# Substitutions in a minibinder against dihydrofolate reductase

A methionine on a beta strand marked this site on an Actinomycetota dihydrofolate reductase. Around it lay hydrophobic side chains, exposed backbone and a few charges, faced by a helical minibinder of 66 residues.

Target sequence: MIRAIAAIDDRLGLATDTGIPWNVPADVAHFRAMTASSNVLMGYATYAEFDRPMPERINYVATRRVEALRTGFMAVDDVVSFLSTGLVGDIWIIGGAAVYASTLPFIQELSLTRVQGDFGCTKFFPPFETSFRLTAEAVPPAADGVPAVRFQTWQRDLGLSKSEEAEDRSSSS

Starting binder: MSRSSKIAFVRKFLRQVRKQYGDLSDEDLEEVEAEALRKIENGEEINLVELFKRILRLARRARRRR

Backbone model:
């Protein structure tokens, strides 16, 4: 199954030019729990923030620069072809913005941390709400000085919407 | 996906492995490749995670033999 995990603000913001602008320890723990022992796919900028690969999985990096990667990271030079092979198994797309955008058509499930507020981000998660349906939400305990968050699961919507026959005017489709 | 596309992907994957894990003998890596390619040719399922775990086990054994 192809899944994505991200933390986004009220404007779908992922990061500023200087990095992630919030500090939410519960999200770090959530990321670890959700991705535990699953393969990951990341962009080069995200890869650069890891000193070493996450253990017990394959750490894929979307890049054509194979020789630039540290040991334990595996290059993927054609993400579309890679995700179409049927060889990927269970995989989490973990960012950044360009990788989320290019992989969104393949993603079946989103694990989204909704960070309350507008943090002035310059990098954004792609618009997703017309293609996915919210299926679960959890609110972790509040903590002083930490933005409020919600943990959401979204499933890809198969486009099976039922319009009432009286609304055949199709303003809602 | 076509057999040829799967074969091409597995070969690219194993070329990266060869560059990163210098303790592996060419014979061990060739054996792993031959088995994976045989499975693809026969229409059998392959799993890259199990392939990678096998490579890591072989690399650990190679270090112990030195």
């Amino acid at each position: 199954m192809i899944r994505a995990i991200a933390a986004i603000d009220d404007r779908l913001g992922l990061a500023t030019d200087t990095g992630i602008p919030w500090n939410v320890p519960a999200d770090v723990a959530h990321f670890r729990a959700m991705t535990a022992s699953s393969n990951v796919l990341m962009g080069y900028a995200t890869y650069a923030e890891f000193d070493r690969p996450m253990p017990e999985r394959i750490n894929y990096v979307a890049t054509r620069r194979v020789e630039a990667l540290r040991t334990g990271f595996m290059a993927v030079d054609d993400v579309v072809s890679f995700l179409s092979t049927g060889l990927v198994g269970d995989i989490w797309i973990i960012g950044g913005a360009a990788v989320y955008a290019s992989t969104l058509p393949f993603i079946q499930e989103l694990s989204l941390t909704r960070v309350q507020g507008d943090f002035g981000c310059t990098k954004f998660f792609p618009p997703f709400e017309t293609s996915f349906r919210l299926t679960a939400e959890a609110v972790p305990p509040a903590a002083d000085g930490v933005p409020a968050v919600r943990f959401q699961t979204w499933q890809r919507d198969l486009g099976l919407s039922k319009s009432e026959e009286a609304e055949d005017r199709s303003s809602s489709s | 996906m076509s057999r040829s596309s799967k074969i091409a992907f597995v070969r690219k994957f194993l070329r990266q492995v060869r560059k990163q894990y210098g303790d592996l003998s060419d014979e061990d890596l060739e054996e792993v490749e031959a088995e994976a390619l045989r499975k693809i040719e026969n229409g059998e399922e392959i799993n890259l995670v199990e392939l990678f775990k096998r490579i890591l086990r072989l690399a650990r054994r190679a270090r112990r033999r030195r």

All structures and outcomes here were computed, and no affinity was measured.

Initially, the binder's first helix ran across the site, with Phe9 on target Phe82, Phe13 on target Ile58 and Met74, and Gln16 and Gln20 hydrogen-bonded to the target's backbone. From the binder's third helix, Leu48 met target Leu87 and Phe52 met target Ile58. Each mutant was made from, and compared with, the best design so far, the incumbent.

## K6N/Q16E/Q20R/I46T

This mutant was predicted to bind far more weakly. Binder Lys6 and Ile46 had rested on target Leu87, while Gln16 had bonded to the backbone of target Ala75, and Gln20 to that of Gly72 and Phe73. No reliable pose emerged, so the loss could not be traced to any one substitution.

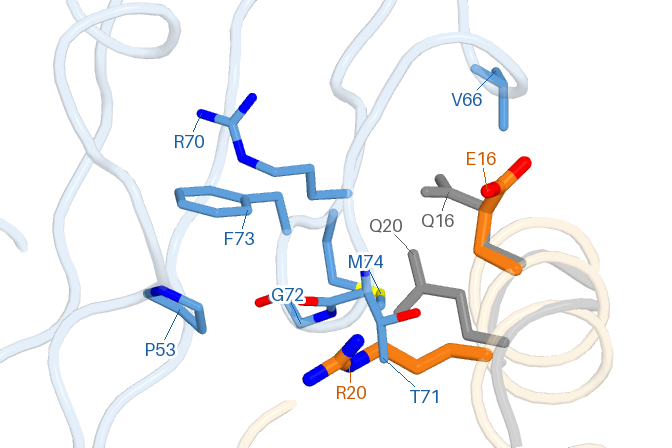
Q20R and Q16E, laid onto the earlier pose near target Val66, Gly72, Phe73 and Met74, with old side chains gray, new ones orange and target residues blue. Each close-up shows one of several predicted models, with close polar atoms joined by dashes; the discussion ignores those that don't recur across predictions.

## F9H

With F9H, the binder was predicted to bind more tightly, and this mutant became the incumbent. Phenylalanine had touched only target Phe82. Histidine kept that contact, reached Ser81 and Thr85, and hydrogen-bonded to Ser81 and the Phe82 backbone. A polar ring plausibly suited this partly polar target helix, though new packing by binder Lys6, Val10 and Leu48 may also have helped.

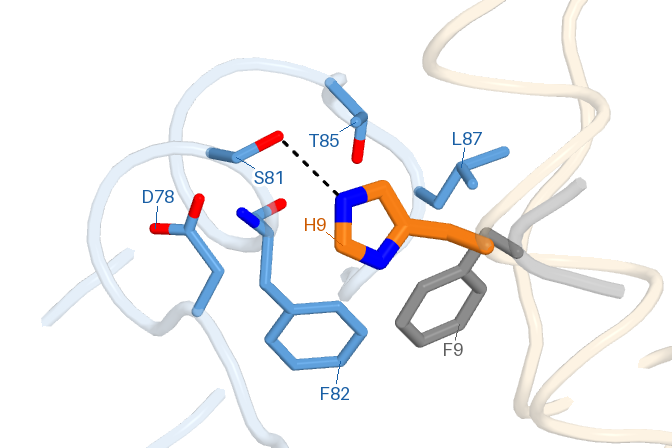
F9H beside target Ser81, Phe82 and Thr85.

## F13R/N47H

The pair was predicted to bind more weakly. Binder Phe13 had covered target Ile58, Tyr60 and Met74, whereas arginine lay against Phe82 in a shifted pose. Loop residue Asn47 had only grazed the target, and histidine found no lasting partner. Replacing a ring with a charge over a hydrophobic patch seemed the likelier cause.

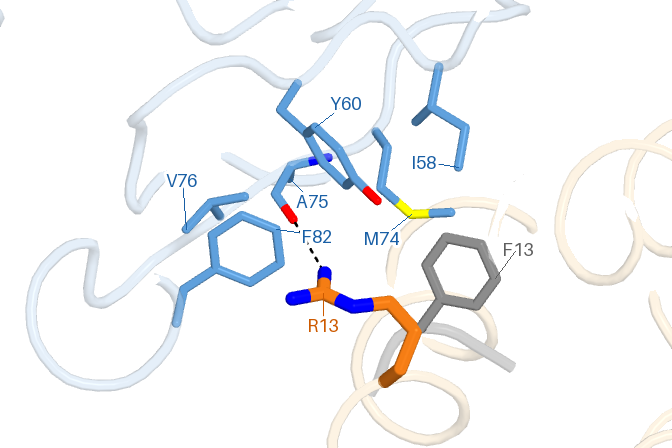
F13R among target Ile58, Tyr60, Met74 and Phe82.

## V49L

V49L was predicted to tighten binding and was carried forward. In the binder's third helix, valine had scarcely reached the target, but leucine packed against target Arg57 and Ile58. The extra carbon probably closed a gap.

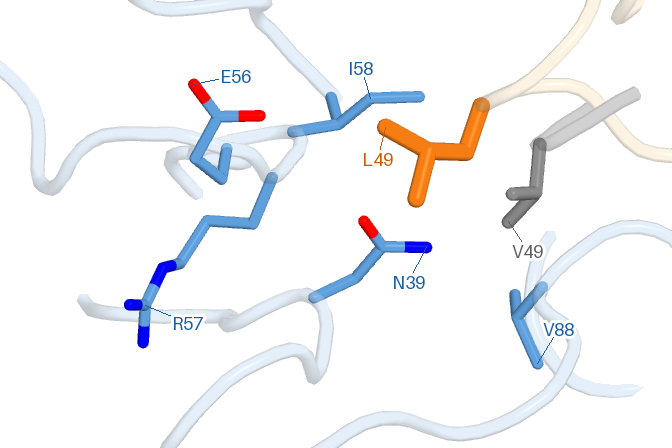
V49L next to target Arg57 and Ile58.

## Y21H/L48F

Weaker binding was predicted for Y21H/L48F. Histidine lost the contact that binder loop residue Tyr21 had made with target Thr71. Phenylalanine gave up Leu48's packing on target Phe82 and Leu87, merely brushing Ile58, and the pose moved. The rigid ring may have fitted poorly, but neither substitution was tested alone.

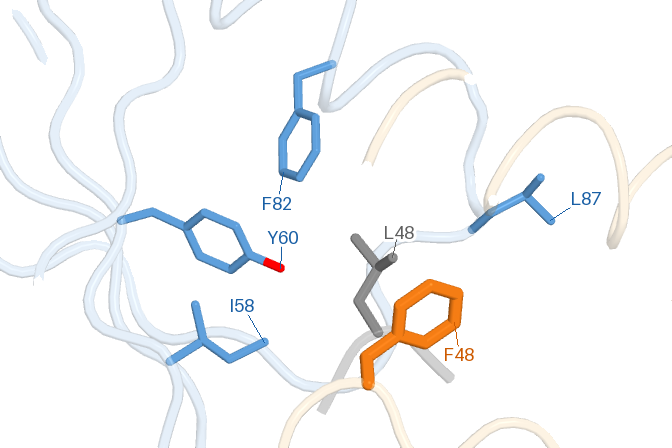
L48F with target Ile58, Phe82 and Leu87.

## S5D/Q16L/L48A/K53M

These four together were predicted to bind much more weakly. Leucine lacked Gln16's amide for bonding to the target Ala75 backbone, and lay on Asp77 instead. Ala48 no longer reached target Phe82 or Leu87, and the binder shifted. Binder positions 5 and 53 had little contact before or after, which pointed toward the other two.

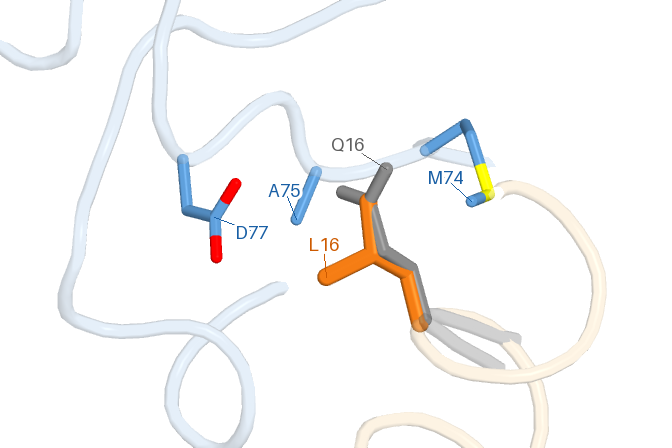
Q16L near target Met74, Ala75 and Asp77, with the old binder laid onto the new pose.

## K6E/K12R/I46F/L48I

Predicted binding was about unchanged, and the incumbent stayed. The pose shifted, taking binder positions 6, 46 and 48 from target Leu87 to Val88, with Ile48 also meeting Ile58. Position 12 exchanged its salt bridge with target Asp77 for a hydrogen bond to Thr85. The new contacts apparently offset the lost ones.

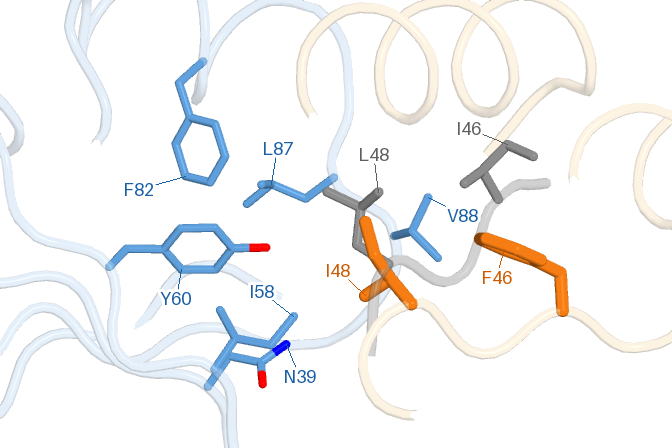
L48I and I46F around target Ile58, Leu87 and Val88.

## K19R/L48M

This mutant was predicted to bind far more tightly and took over as incumbent. Binder Lys19 had no stable partner, and arginine only skimmed target Val66 and Glu67. Met48 retained target Leu87 but not Phe82. Methionine's flexibility or arginine's approach to an acid might have helped, but the contacts did not explain so large a gain.

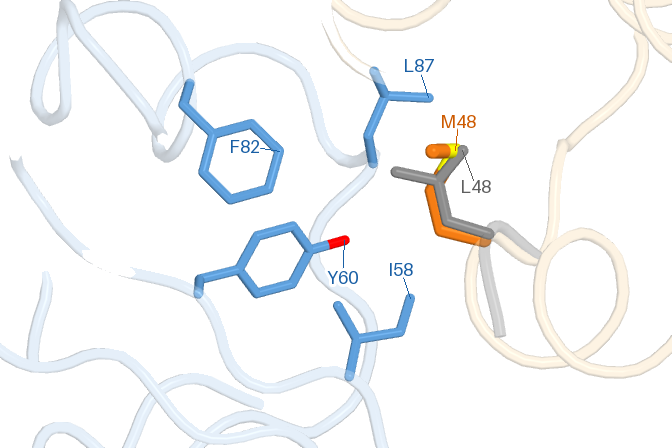
L48M near target Phe82 and Leu87.

## H9F

Restoring phenylalanine left predicted binding about the same, so histidine was retained. The hydrogen bond to target Ser81 disappeared, while the ring packed on Tyr60, Phe82 and Leu87. In this background, hydrophobic contact seemed able to replace the polar one.

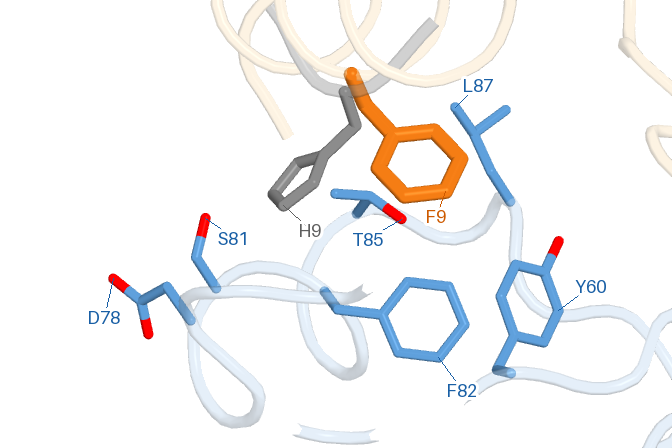
H9F among target Tyr60, Ser81, Phe82 and Leu87.

## F13Y

F13Y was predicted to bind far more weakly. Tyrosine still touched target Ile58 and Met74 but lost Tyr60, and binder Phe52 slipped off Met74. The added hydroxyl probably crowded the patch or was buried without a partner. Like the arginine mutant, this suggested that position 13 needed a nonpolar side chain.

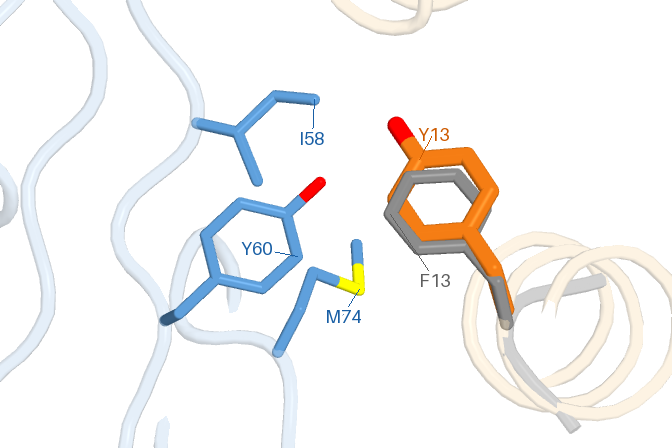
F13Y against target Ile58, Tyr60 and Met74.

## A8R/K12L/G22S/F52Y

The combination was predicted to bind more tightly, and all four substitutions were kept. Binder Arg8, where alanine had made no lasting contact, took over the salt bridge to target Asp77 from Lys12, one helical turn away. Leu12 packed on target Val66 and Asp77. Tyr52 preserved the ring's contacts with target Ile58 and Met74, and position 22 stayed off the interface. Added packing with the charge pair preserved was a plausible explanation, though no substitution was isolated.

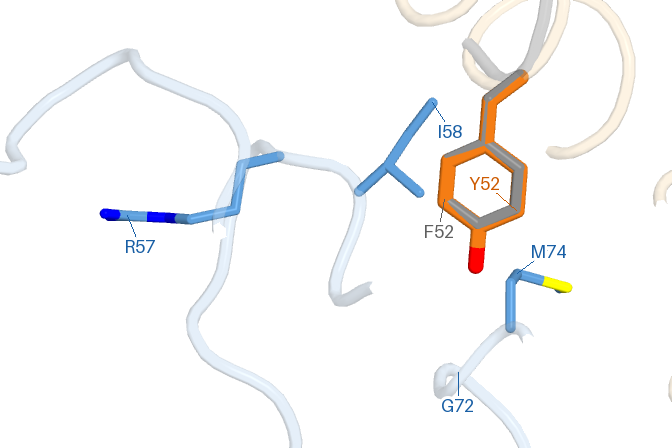
F52Y beside target Ile58 and Met74.

## H9F in the Arg8/Leu12 background

Here H9F made no appreciable difference to predicted binding, and His9 stayed. Phenylalanine packed on target Ser81, Phe82 and Thr85 without histidine's hydrogen bonds. Histidine's early advantage thus seemed to depend on the surrounding design.

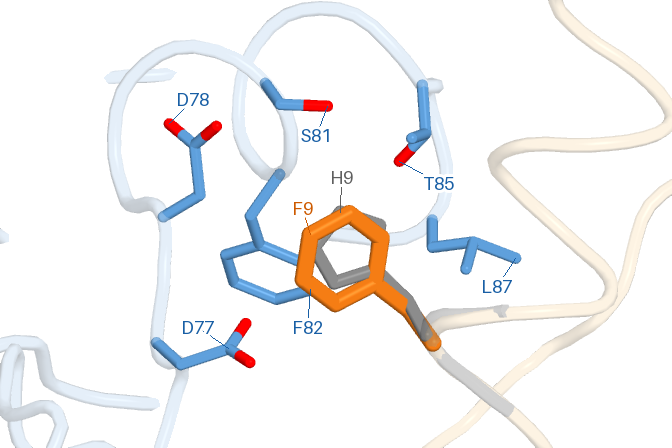
H9F facing target Ser81, Phe82 and Thr85.

## R8L/Q20M/M48Q/L49F

Much weaker binding was predicted for this mutant. Leu8 lost the salt bridge to target Asp77. Met20 still touched target Gly72 and Met74, but without glutamine's bonds to the loop backbone. Gln48 hydrogen-bonded to target Tyr60 and traded packing on Leu87 for Phe82, while Phe49 added target Asn39 to leucine's partners. These gains evidently did not cover the losses, which included binder Phe13's contact with Tyr60.

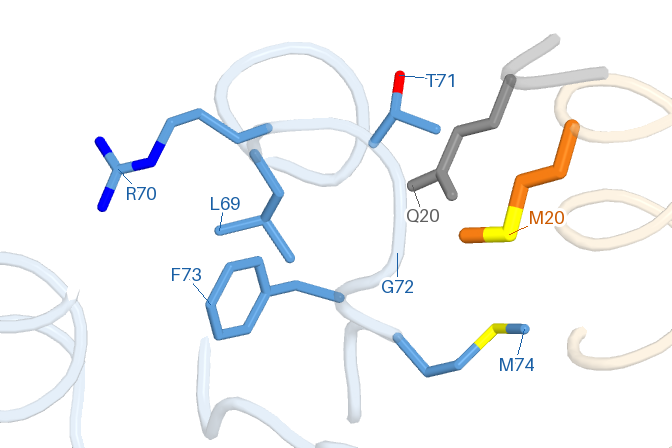
Q20M along target Thr71, Gly72, Phe73 and Met74.

## S2G

S2G was predicted to bind about as well as the incumbent and was not adopted. Neither residue, at the start of the binder's first helix, engaged the target persistently.

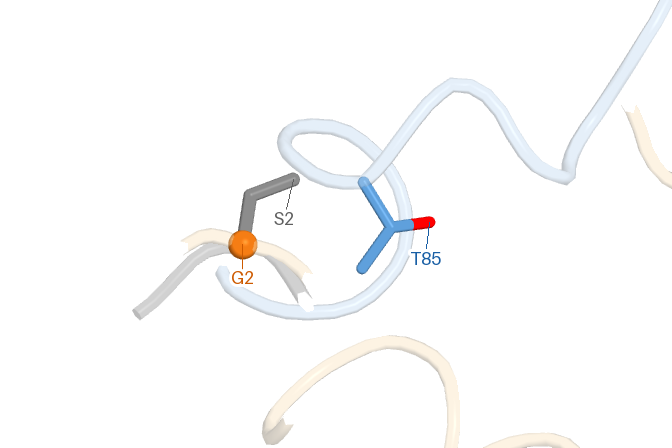
S2G with target Thr85.

## Q16D/M48I

The double mutant was predicted to bind far more weakly. The shorter Asp16 kept target Met74 and a bond to the Ala75 backbone but lost packing on Val66 and Ala75, and its charge may have been unwelcome near Asp77. Ile48 left target Leu87 for Ile58. Isoleucine had appeared there in a neutral mutant, which cast suspicion on aspartate, although the background and pose differed.

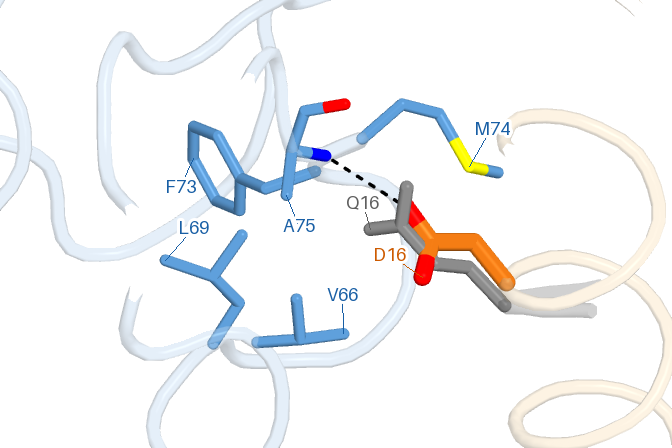
Q16D near target Val66, Met74 and Ala75.

## H9F/L12N/Q16S/Y52M

A large drop in binding was predicted. Phe9 packed on target Tyr60, Phe82 and Leu87, and since H9F alone had been neutral, the other substitutions were likelier causes. Asn12 lost target Val66 and only grazed Asp77, Ser16 lost the bond to Ala75, and Met52 held Ile58 but not Met74. Together they thinned the binder's coverage of Val66 and Met74.

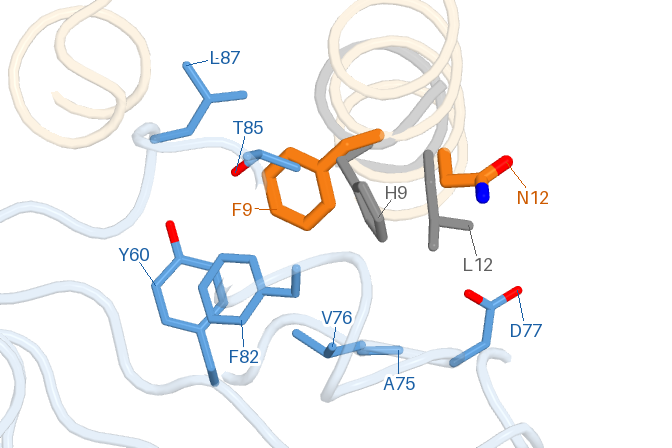
H9F and L12N near target Tyr60, Asp77, Phe82 and Leu87.

## Y52E

On its own, Y52E was predicted to weaken binding sharply. Tyrosine had lain across target Ile58 and Met74, whereas glutamate hardly reached them and formed no salt bridge with nearby Arg57. A carboxylate was presumably a poor replacement for a broad ring on this surface.

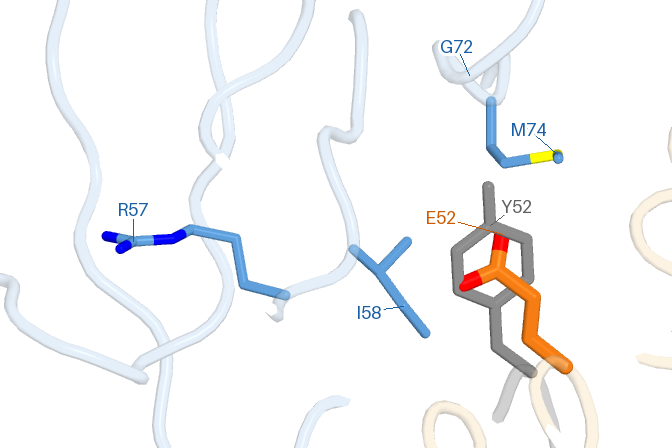
Y52E by target Arg57, Ile58 and Met74.

## S5A

Predicted binding held about level with S5A, and serine remained. Both residues only brushed target Ser81 and Thr85, so the hydroxyl appeared to contribute little.

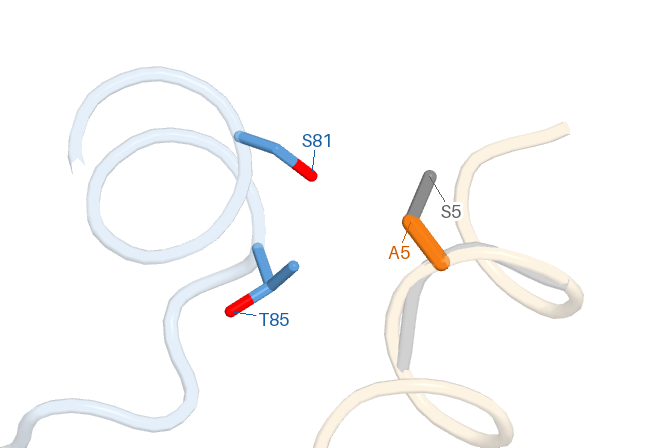
S5A opposite target Ser81 and Thr85.

## R8K

R8K was predicted to bind with much the same strength, leaving the incumbent in place. Lysine kept the charge but made no persistent contact, so arginine's salt bridge with target Asp77 seemed dispensable.

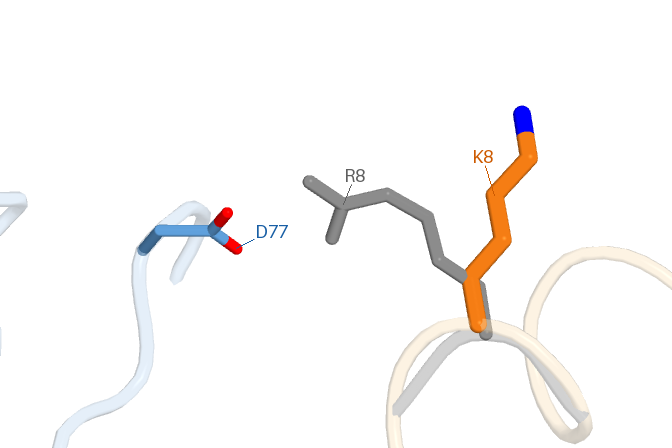
R8K near target Asp77.

## The final design

The best design came from the A8R/K12L/G22S/F52Y mutant and, relative to the start, carried A8R/F9H/K12L/K19R/G22S/L48M/V49L/F52Y. It was predicted to bind far more tightly than the starting binder, with a confidently modelled interface. In that model, binder Arg19 formed a salt bridge with target Glu67 and a hydrogen bond to the Val66 backbone.

Final binder: MSRSSKIRHVRLFLRQVRRQYSDLSDEDLEEVEAEALRKIENGEEINMLELYKRILRLARRARRRR

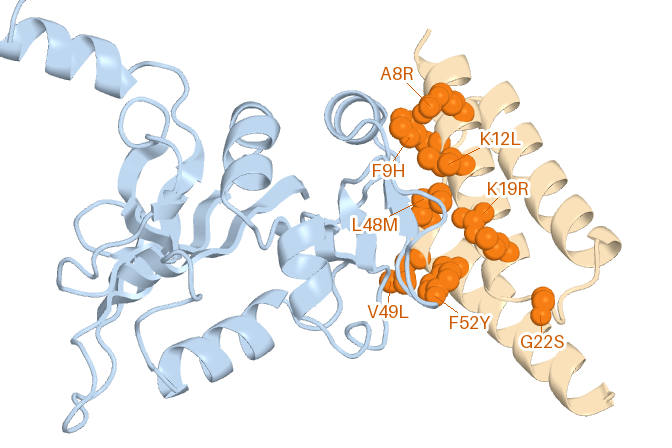
The final complex, with the target pale blue, the binder pale orange and side chains that differ from the start as orange spheres.

## What the predictions favored

The predictions favored aromatic cover over target Ile58 and Met74: phenylalanine at binder position 13, and phenylalanine or tyrosine at 52. Leucine at 49 extended the packing to target Arg57. Methionine at 48, against target Leu87, and arginine at 19 were favored as a pair. Position 9 suited histidine or, in later designs, phenylalanine against target Phe82.

Glutamines at binder positions 16 and 20 both packed and bonded to the target's backbone, and every mutant replacing either was predicted to bind far more weakly, though always with other substitutions present. Leucine at 12 belonged to a favorable combination, while positions 2, 5 and 8 tolerated the conservative swaps tried. The clearest things to avoid were a hydroxyl on the ring at 13 and an acid at 52, with more tentative warnings against charge at 13, short side chains at 16, and alanine, phenylalanine or glutamine at 48.